Engineer: The target is an isochorismatase-like domain-containing protein from leotiomyceta.

Target sequence: MAAALFVIDVQNDLATDPATRIPHASRINTSGEKIISAARAALQRAENNNTSSRLKTIVFVQHEEKPEDGTLVRGSDPWKLVFEPLPGDARERLVAKWTRDTFESNPDLASELKASGIEEIIAFGIQSECCVESTCAGALAAGFRVTLLSGAHSTYDNGAKKAEELEREVEERLRLKGAKVVPWEEVVAAWP

Starting minibinder: STAEDERKLLELALEEVNLFMGDYDDTAETNPRYAGLDPEAVWRFSQKARRAALRGLYKVSQQ

The predicted pose of the binder on its target:
């Protein structure tokens, strides 16, 4: 019935910094802006009309690394989100993690989301085969329905495989686990 | 030159990290070479190496 939108690890080191960003960072930034804008509009329309919305919350997931392990150090420029939650809006929340699976770092998160009526996780972000896949698999294991936004997740090239091939492989693996994979444009267009 | 040698070494290092990550992701459940490794530690260390190589390549490209 109700869904949470997960914006996974869209952070400067992966999405902005020319030295380290993924090959399709521009596509992720552009789609992410449109998805989040549409989500905010849907939440506002529901509030204005005093109606329930399928989309109930936006969860901005932010990965943290110890300085000895990487660059996504809390407080550093590489670690900063490209898309930040709106200050003071209870429908938008920040969730930190230090594992690939968001639910592993946050053992109470699934029960909190269920208590607020969330039955579905809608996800996009970076990296397709790492944090995106692991968080989607963790959400499935926690009992949520999962929709992965096709076109809005990507990663680095890996050996002979280009990022686009890895995107498709992740989508297929998640479908086999019971997730839905839907073009982000279609999902956004369906939000009232 | 030294700059060209550095670029080549960084490209080779990046390729090797990417190949390892792909092989680990594809085969870790059944490959005895990877038995006992903590998947999160493998991910963490491999990402560190990848991003360091990318930063190095970027610096060389600015010379």
């Amino acid at each position: 019935m109700a869904a949470a939108l997960f914006v996974i690890d869209v952070q400067n080191d992966l999405a902005t910094d020319p030295a380290t960003r993924i090959p399709h960072a521009s596509r992720i930034n552009t789609s992410g802006e449109k998805i989040i804008s549409a989500a905010r509009a849907a939440l506002q329309r529901a509030e204005n009309n005093n109606t329930s919305s399928r989309l109930k919350t936006i969860v901005f997931v932010q990965h943290e690394e110890k300085p000895e392990d990487g660059t996504l150090v809390r407080g550093s420029d590489p670690w900063k989100l490209v898309f930040e939650p709106l200050p003071g809006d209870a429908r938008e929340r920040l969730v930190a993690k230090w594992t690939r699976d968001t639910f592993e770092s946050n053992p109470d998160l699934a029960s909190e989301l269920k208590a607020s009526g969330i039955e579905e996780i809608i996800a996009f972000g970076i990296q397709s085969e790492c944090c995106v896949e692991s968080t989607c698999a963790g959400a499935l294991a926690a009992g949520f329905r999962v929709t992965l936004l096709s076109g809005a997740h990507s990663t680095y090239d890996n050996g002979a495989k280009k990022a686009e091939e890895l995107e498709r492989e992740v989508e297929e693996r998640l479908r086999l686990k019971g997730a839905k994979v839907v073009p982000w444009e279609e999902v956004v267009a369906a939000w009232p | 030159s030294t700059a060209e040698d550095e670029r080549k070494l960084l490209e080779l290092a990046l390729e090797e990290v990417n190949l390892f990550m792909g092989d680990y992701d594809d085969t870790a459940e059944t490959n005895p070479r990877y038995a006992g490794l903590d998947p999160e530690a493998v991910w963490r260390f491999s990402q560190k190496a990848r991003r360091a190589a990318l930063r190095g390549l970027y610096k060389v490209s600015q010379q």

Analyst: Every structure and binding outcome here is a computational prediction, and none comes from an assay.

Engineer: The first candidate is D26P in the binder's first helix, where the aspartate only grazes target K161. How does it fare?

Analyst: It ranks about level with the starting design, which remains the incumbent. The proline rests against target R100, but that contact brings no evident advantage.

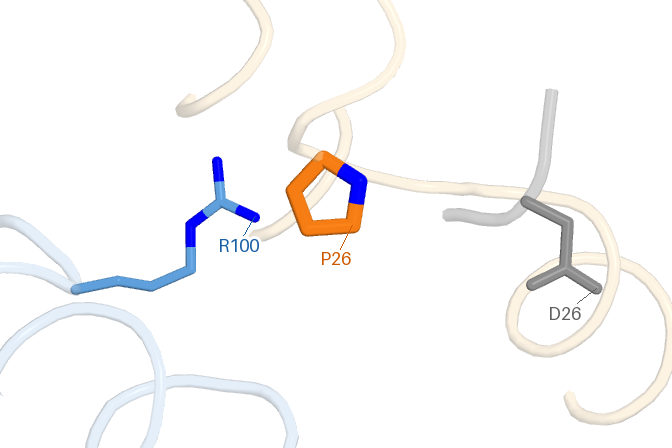
Binder D26P near target R100, with the old binder overlaid on the new pose, the old side chain gray, the new one orange and the target residue blue. In every panel, a dashed line is a polar contact in that particular model; the text follows the consensus of the predictions, so the two can differ.

Engineer: In the second helix, binder E40 touches target T99 and forms a salt bridge with R100, close to the target's similarly charged E104. What does E40N do?

Analyst: It ranks worse. The asparagine hardly reaches target R100, and binder D25 now sits near a like charge, target E129. Losing the salt bridge probably costs more than any relief from repulsion at position 40.

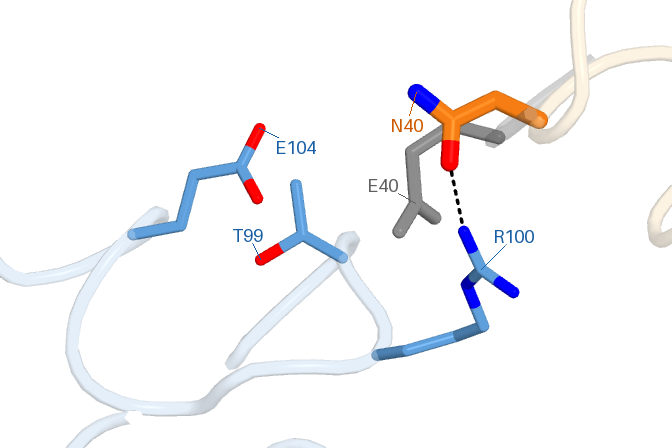
Binder E40N with target T99, R100 and E104.

Engineer: And E40W, putting a large ring where that glutamate meets target T99 and R100?

Analyst: The calculation disfavors it. The tryptophan lies against both residues, and binder N18 gains a backbone hydrogen bond with target G159. Packing apparently cannot substitute for the charge pairing.

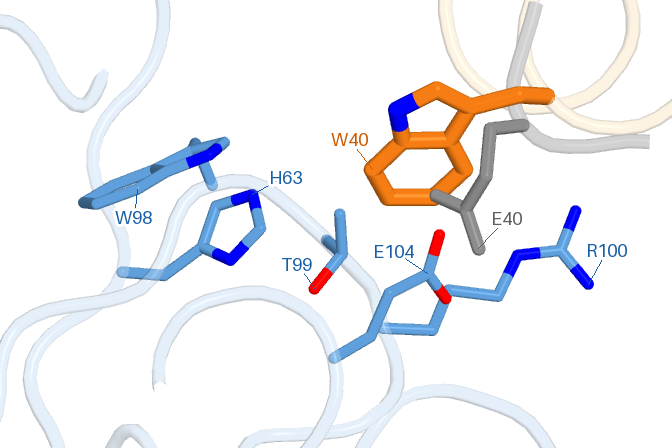
Binder E40W with target H63, W98, T99, R100 and E104.

Engineer: Binder W43, in the second helix, sits against target R100 and C130. What about W43L?

Analyst: It is predicted to bind worse. Leucine keeps both partners, while binder N18 gains the backbone bond to target G159 and binder R55 reaches target A19. A flat aromatic face may suit this site better than a small branched side chain.

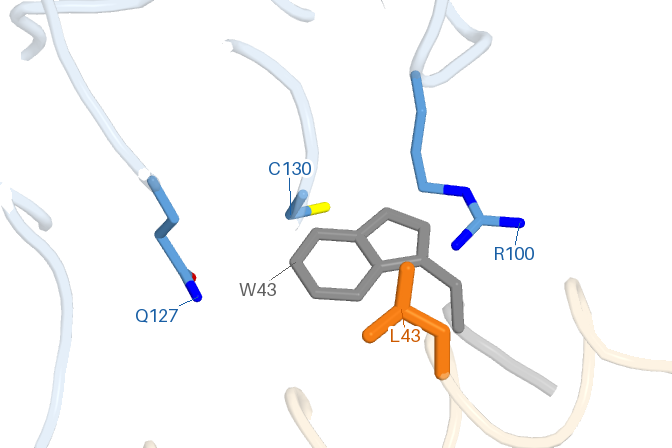
Binder W43L with target R100, Q127 and C130.

Engineer: Farther along that helix, binder L54 nestles against target T20 and Y156. How does L54E compare?

Analyst: It scores below the incumbent. The complex cannot be modelled with confidence, so there are no new contacts to interpret. Plausibly, a charged group is costly where leucine offers a nonpolar surface.

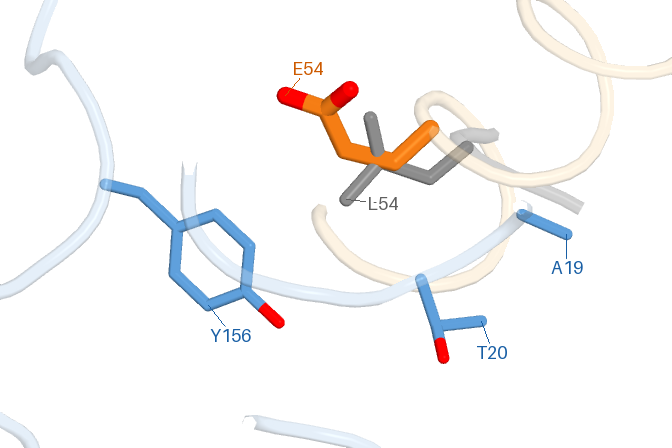
Binder L54E with target A19, T20 and Y156.

Engineer: Binder K48, also in the second helix, touches target E68 and D69 and hydrogen bonds to the E68 backbone. What happens with K48Y?

Analyst: That candidate is expected to be a weaker binder. The tyrosine contacts target D69 and G70, but the hydrogen bond is gone. This acidic stretch likely prefers a flexible, positively charged donor.

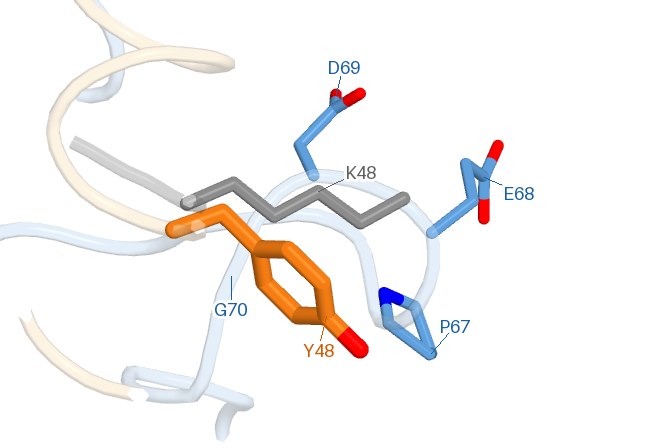
Binder K48Y with target P67, E68, D69 and G70.

Engineer: What if the binder's leucine beside target T20 and Y156 becomes histidine, L54H?

Analyst: The ranking is essentially unchanged, so leucine stays. Histidine keeps target Y156, and binder N18 gains a hydrogen bond to target N158. Meanwhile, binder L19, K48 and R50 lose their packing against target G159, D69 and Y156, respectively. The gains and losses may cancel.

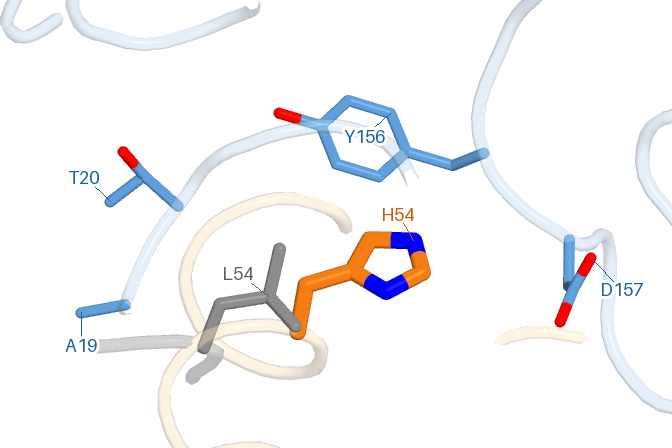
Binder L54H with target A19, T20, Y156 and D157.

Engineer: Back in the first helix, binder M21 just brushes target N158. How does M21I rank?

Analyst: Far better, and it becomes the incumbent. The isoleucine has no consistent contact with the target, and binder Q47 loses its hydrogen bond to target Q127, so the contacts do not explain the gain. A change in the binder's internal packing is one possibility.

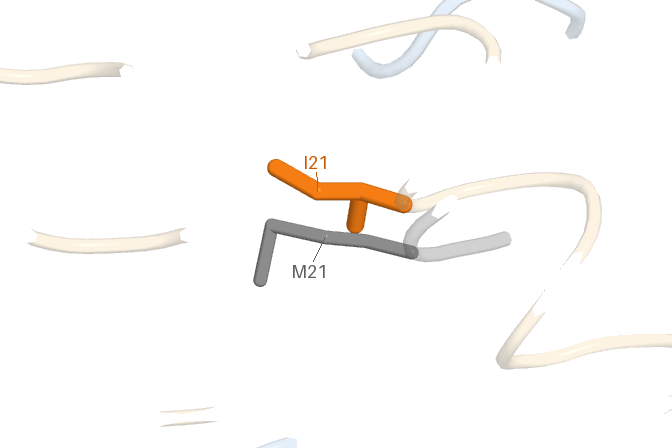
Binder M21I, with no target residue close enough to draw.

Engineer: With I21 carried forward, what does L54W do at the binder's contact with target T20 and Y156?

Analyst: It scores far below the new incumbent, and no reliable bound arrangement emerges. The indole may simply be too bulky for a spot that accommodates leucine or histidine.

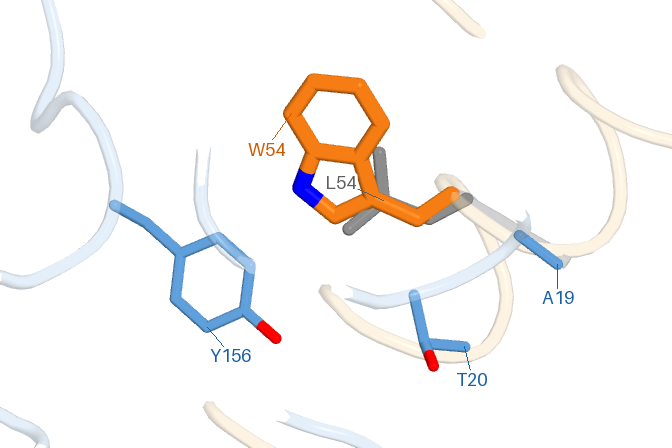
Binder L54W with target A19, T20 and Y156.

Engineer: Binder E16, in the first helix, has no lasting contact with the target. And E16D?

Analyst: It ranks about the same and is not kept. Aspartate also stays clear of the target, so shortening this side chain while preserving its charge seems to matter little.

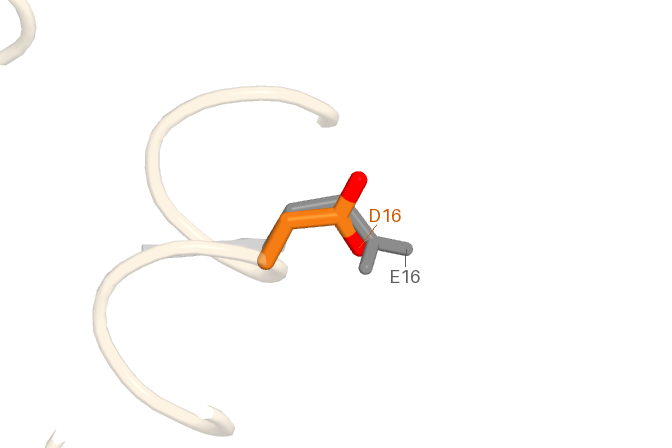
Binder E16D, with no target residue within drawing range.

Engineer: Binder S46 lies in the second helix without a regular partner on the target. What comes of S46T?

Analyst: The calculation has no real preference, and serine stays. Threonine adds a methyl group but finds no steady partner either, which may be why the replacement is neutral.

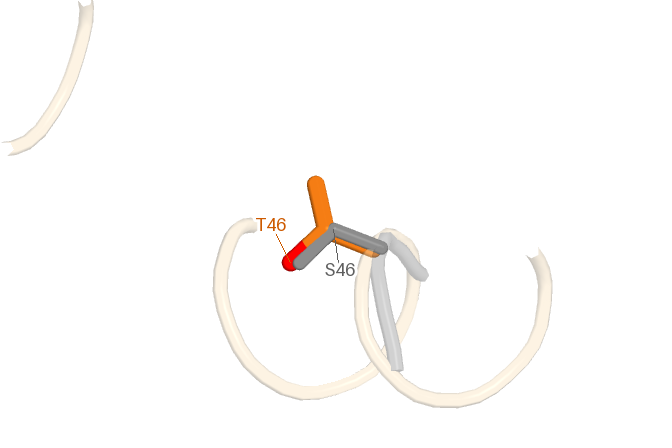
Binder S46T, with no target residue near enough to show.

Engineer: In the incumbent, binder W43 contacts target H63, R100 and C130. How does W43F do?

Analyst: It is predicted to bind better and joins M21I in the incumbent. Phenylalanine sits against target R100, C130 and C131. Binder E40 also gains packing against target T99 and R100, plus a hydrogen bond to the R100 backbone. The smaller ring may let that neighbor settle in while preserving the aromatic face that leucine lacks.

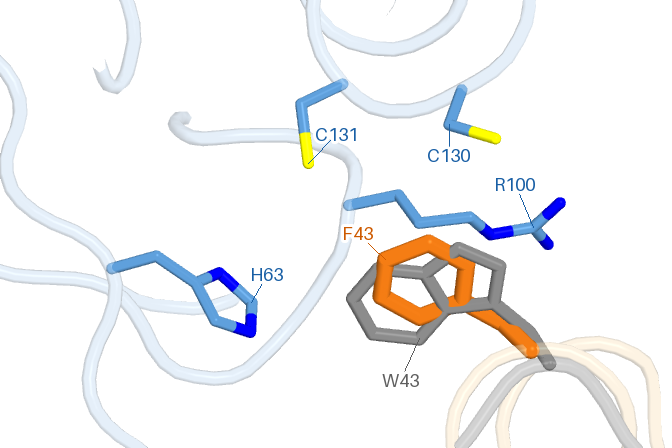
Binder W43F with target H63, R100, C130 and C131.

Engineer: Binder T27, in the first helix, does not consistently reach the target. What about T27H?

Analyst: It scores level with the incumbent and is set aside. Even the larger histidine makes no persistent contact, so it presumably adds little to the interface.

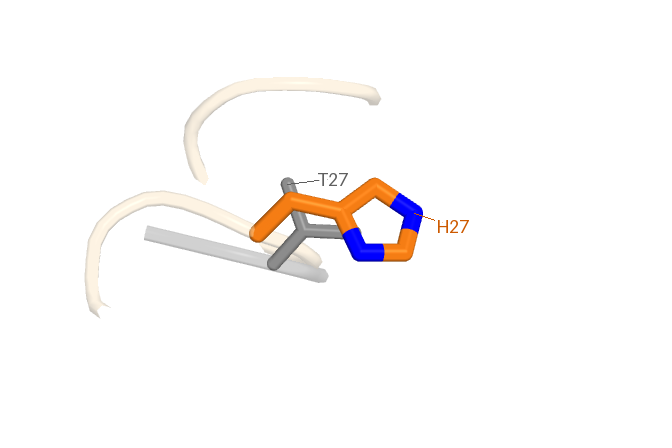
Binder T27H, with no target residue close enough to appear.

Engineer: Binder Y34 is in a loop and has no stable target contact. What is the result of Y34F?

Analyst: There is no appreciable change in rank, so tyrosine remains. Phenylalanine is similarly unengaged, suggesting that the hydroxyl is dispensable for predicted binding.

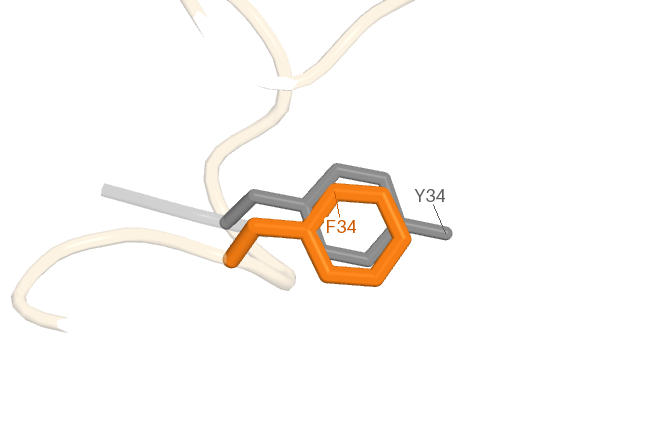
Binder Y34F, with no target residue near enough to draw.

Engineer: Binder Q47, in the second helix, now only skims target Q127, C130 and Y156. How does Q47L fare?

Analyst: It ranks far worse. Leucine grazes target E65 and Q127, while binder F43 picks up target H63 and binder R51 picks up target L72. These shifts do not readily explain so large a drop. Perhaps a nonpolar side chain is poorly suited to such polar surroundings.

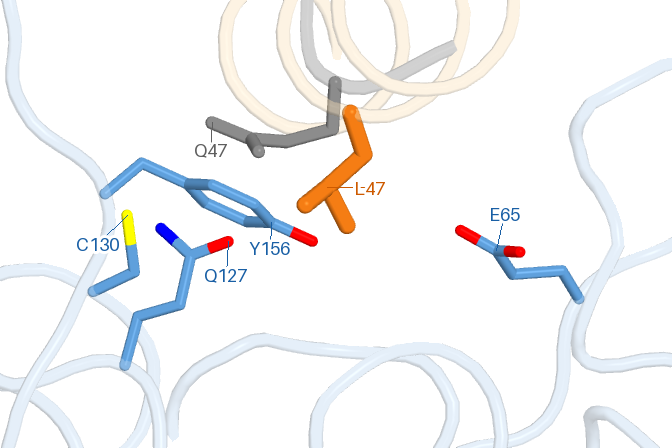
Binder Q47L with target E65, Q127, C130 and Y156.

Engineer: Binder E40 now lies against target T99 and R100, with both a salt bridge and a backbone hydrogen bond to the latter, and is still near target E104. What does E40Q do?

Analyst: The calculation strongly disfavors it. Glutamine retains only target T99. Elsewhere, binder F43 and K48 gain packing against target H63 and E68, respectively, and binder R51 loses target T20. Since glutamine is nearly the same size as glutamate, the negative charge is the likely requirement, consistent with E40N and E40W.

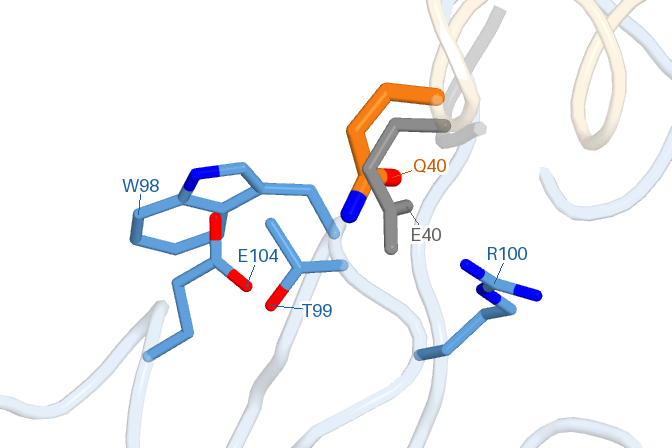
Binder E40Q with target W98, T99, R100 and E104.

Engineer: Binder L54 still rests on target T20 and Y156. How about L54Y?

Analyst: A weaker binder is expected. Tyrosine keeps target Y156 but not T20. Binder R50 gains a hydrogen bond to the backbone of target D157, while binder L19 loses target G159 and binder R51 loses target T20. As with tryptophan, a large ring may disturb the fit.

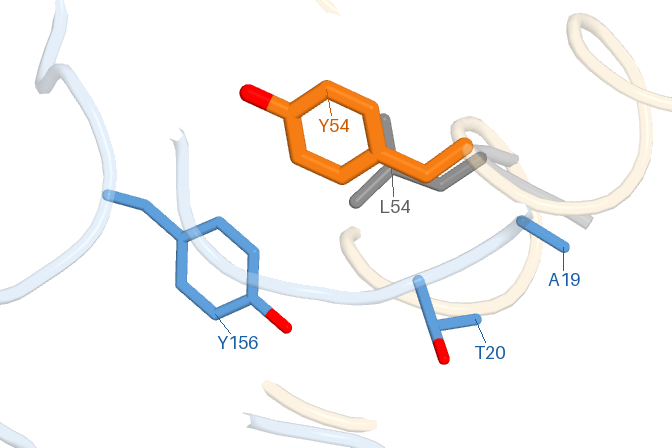
Binder L54Y with target A19, T20 and Y156.

Engineer: Binder F43 meets target R100, C130 and C131. What happens with F43Y?

Analyst: The two rank about equally, and phenylalanine stays. Tyrosine holds target R100 and C130, though not C131. A single aromatic ring seems to be what counts, with or without the hydroxyl.

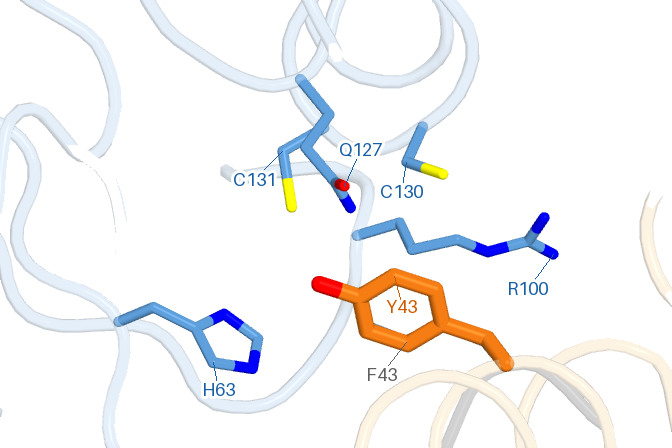
Binder F43Y with target H63, R100, Q127, C130 and C131.

Engineer: Which design is best overall?

Analyst: M21I+W43F, which ranks far better than the start and has a confidently predicted interface.

Its sequence is: STAEDERKLLELALEEVNLFIGDYDDTAETNPRYAGLDPEAVFRFSQKARRAALRGLYKVSQQ

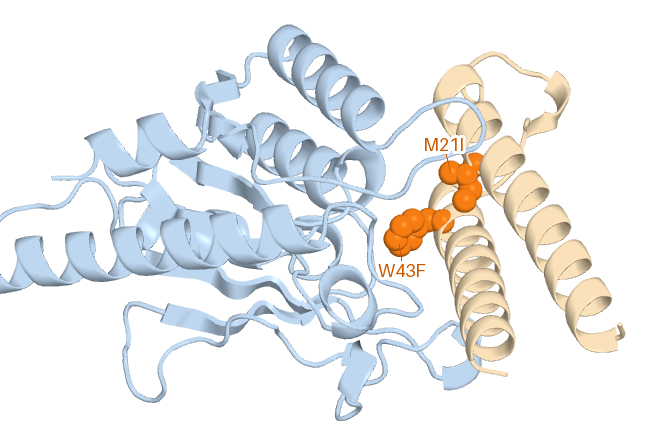
The final complex, with the target pale blue, the binder pale orange and the side chains changed by M21I+W43F as orange spheres.

Engineer: So what does this target want from a binder?

Analyst: The predictions favor an interface carried mainly by the binder's second helix. They prefer glutamate at position 40, paired with target R100, and phenylalanine or tyrosine at 43, against target R100 and C130. At 47, polar glutamine is strongly preferred to leucine despite its light contacts.

Positive side chains meet the target's acidic residues: binder R44 pairs with target D69, binder K48 bonds to the backbone of target E68, binder R51 pairs with target D13 and E65, and binder R55 with target D13. Of these, only K48 is tested by a replacement.

At binder position 54, the calculation favors a medium-sized side chain against target Y156, with leucine and histidine about equal. Other modelled contacts, whose individual value is untested, put binder R50 on target Y156, binder Y58 on target P18 and A19, and binder N18 and L19 along the target's N158 and G159 loop. Isoleucine at binder position 21 is strongly favored over methionine, apparently indirectly.

The predictions argue against removing the binder's charge at 40, using leucine at 43 or 47, trading lysine for tyrosine at 48, or placing an acid or a large ring at 54.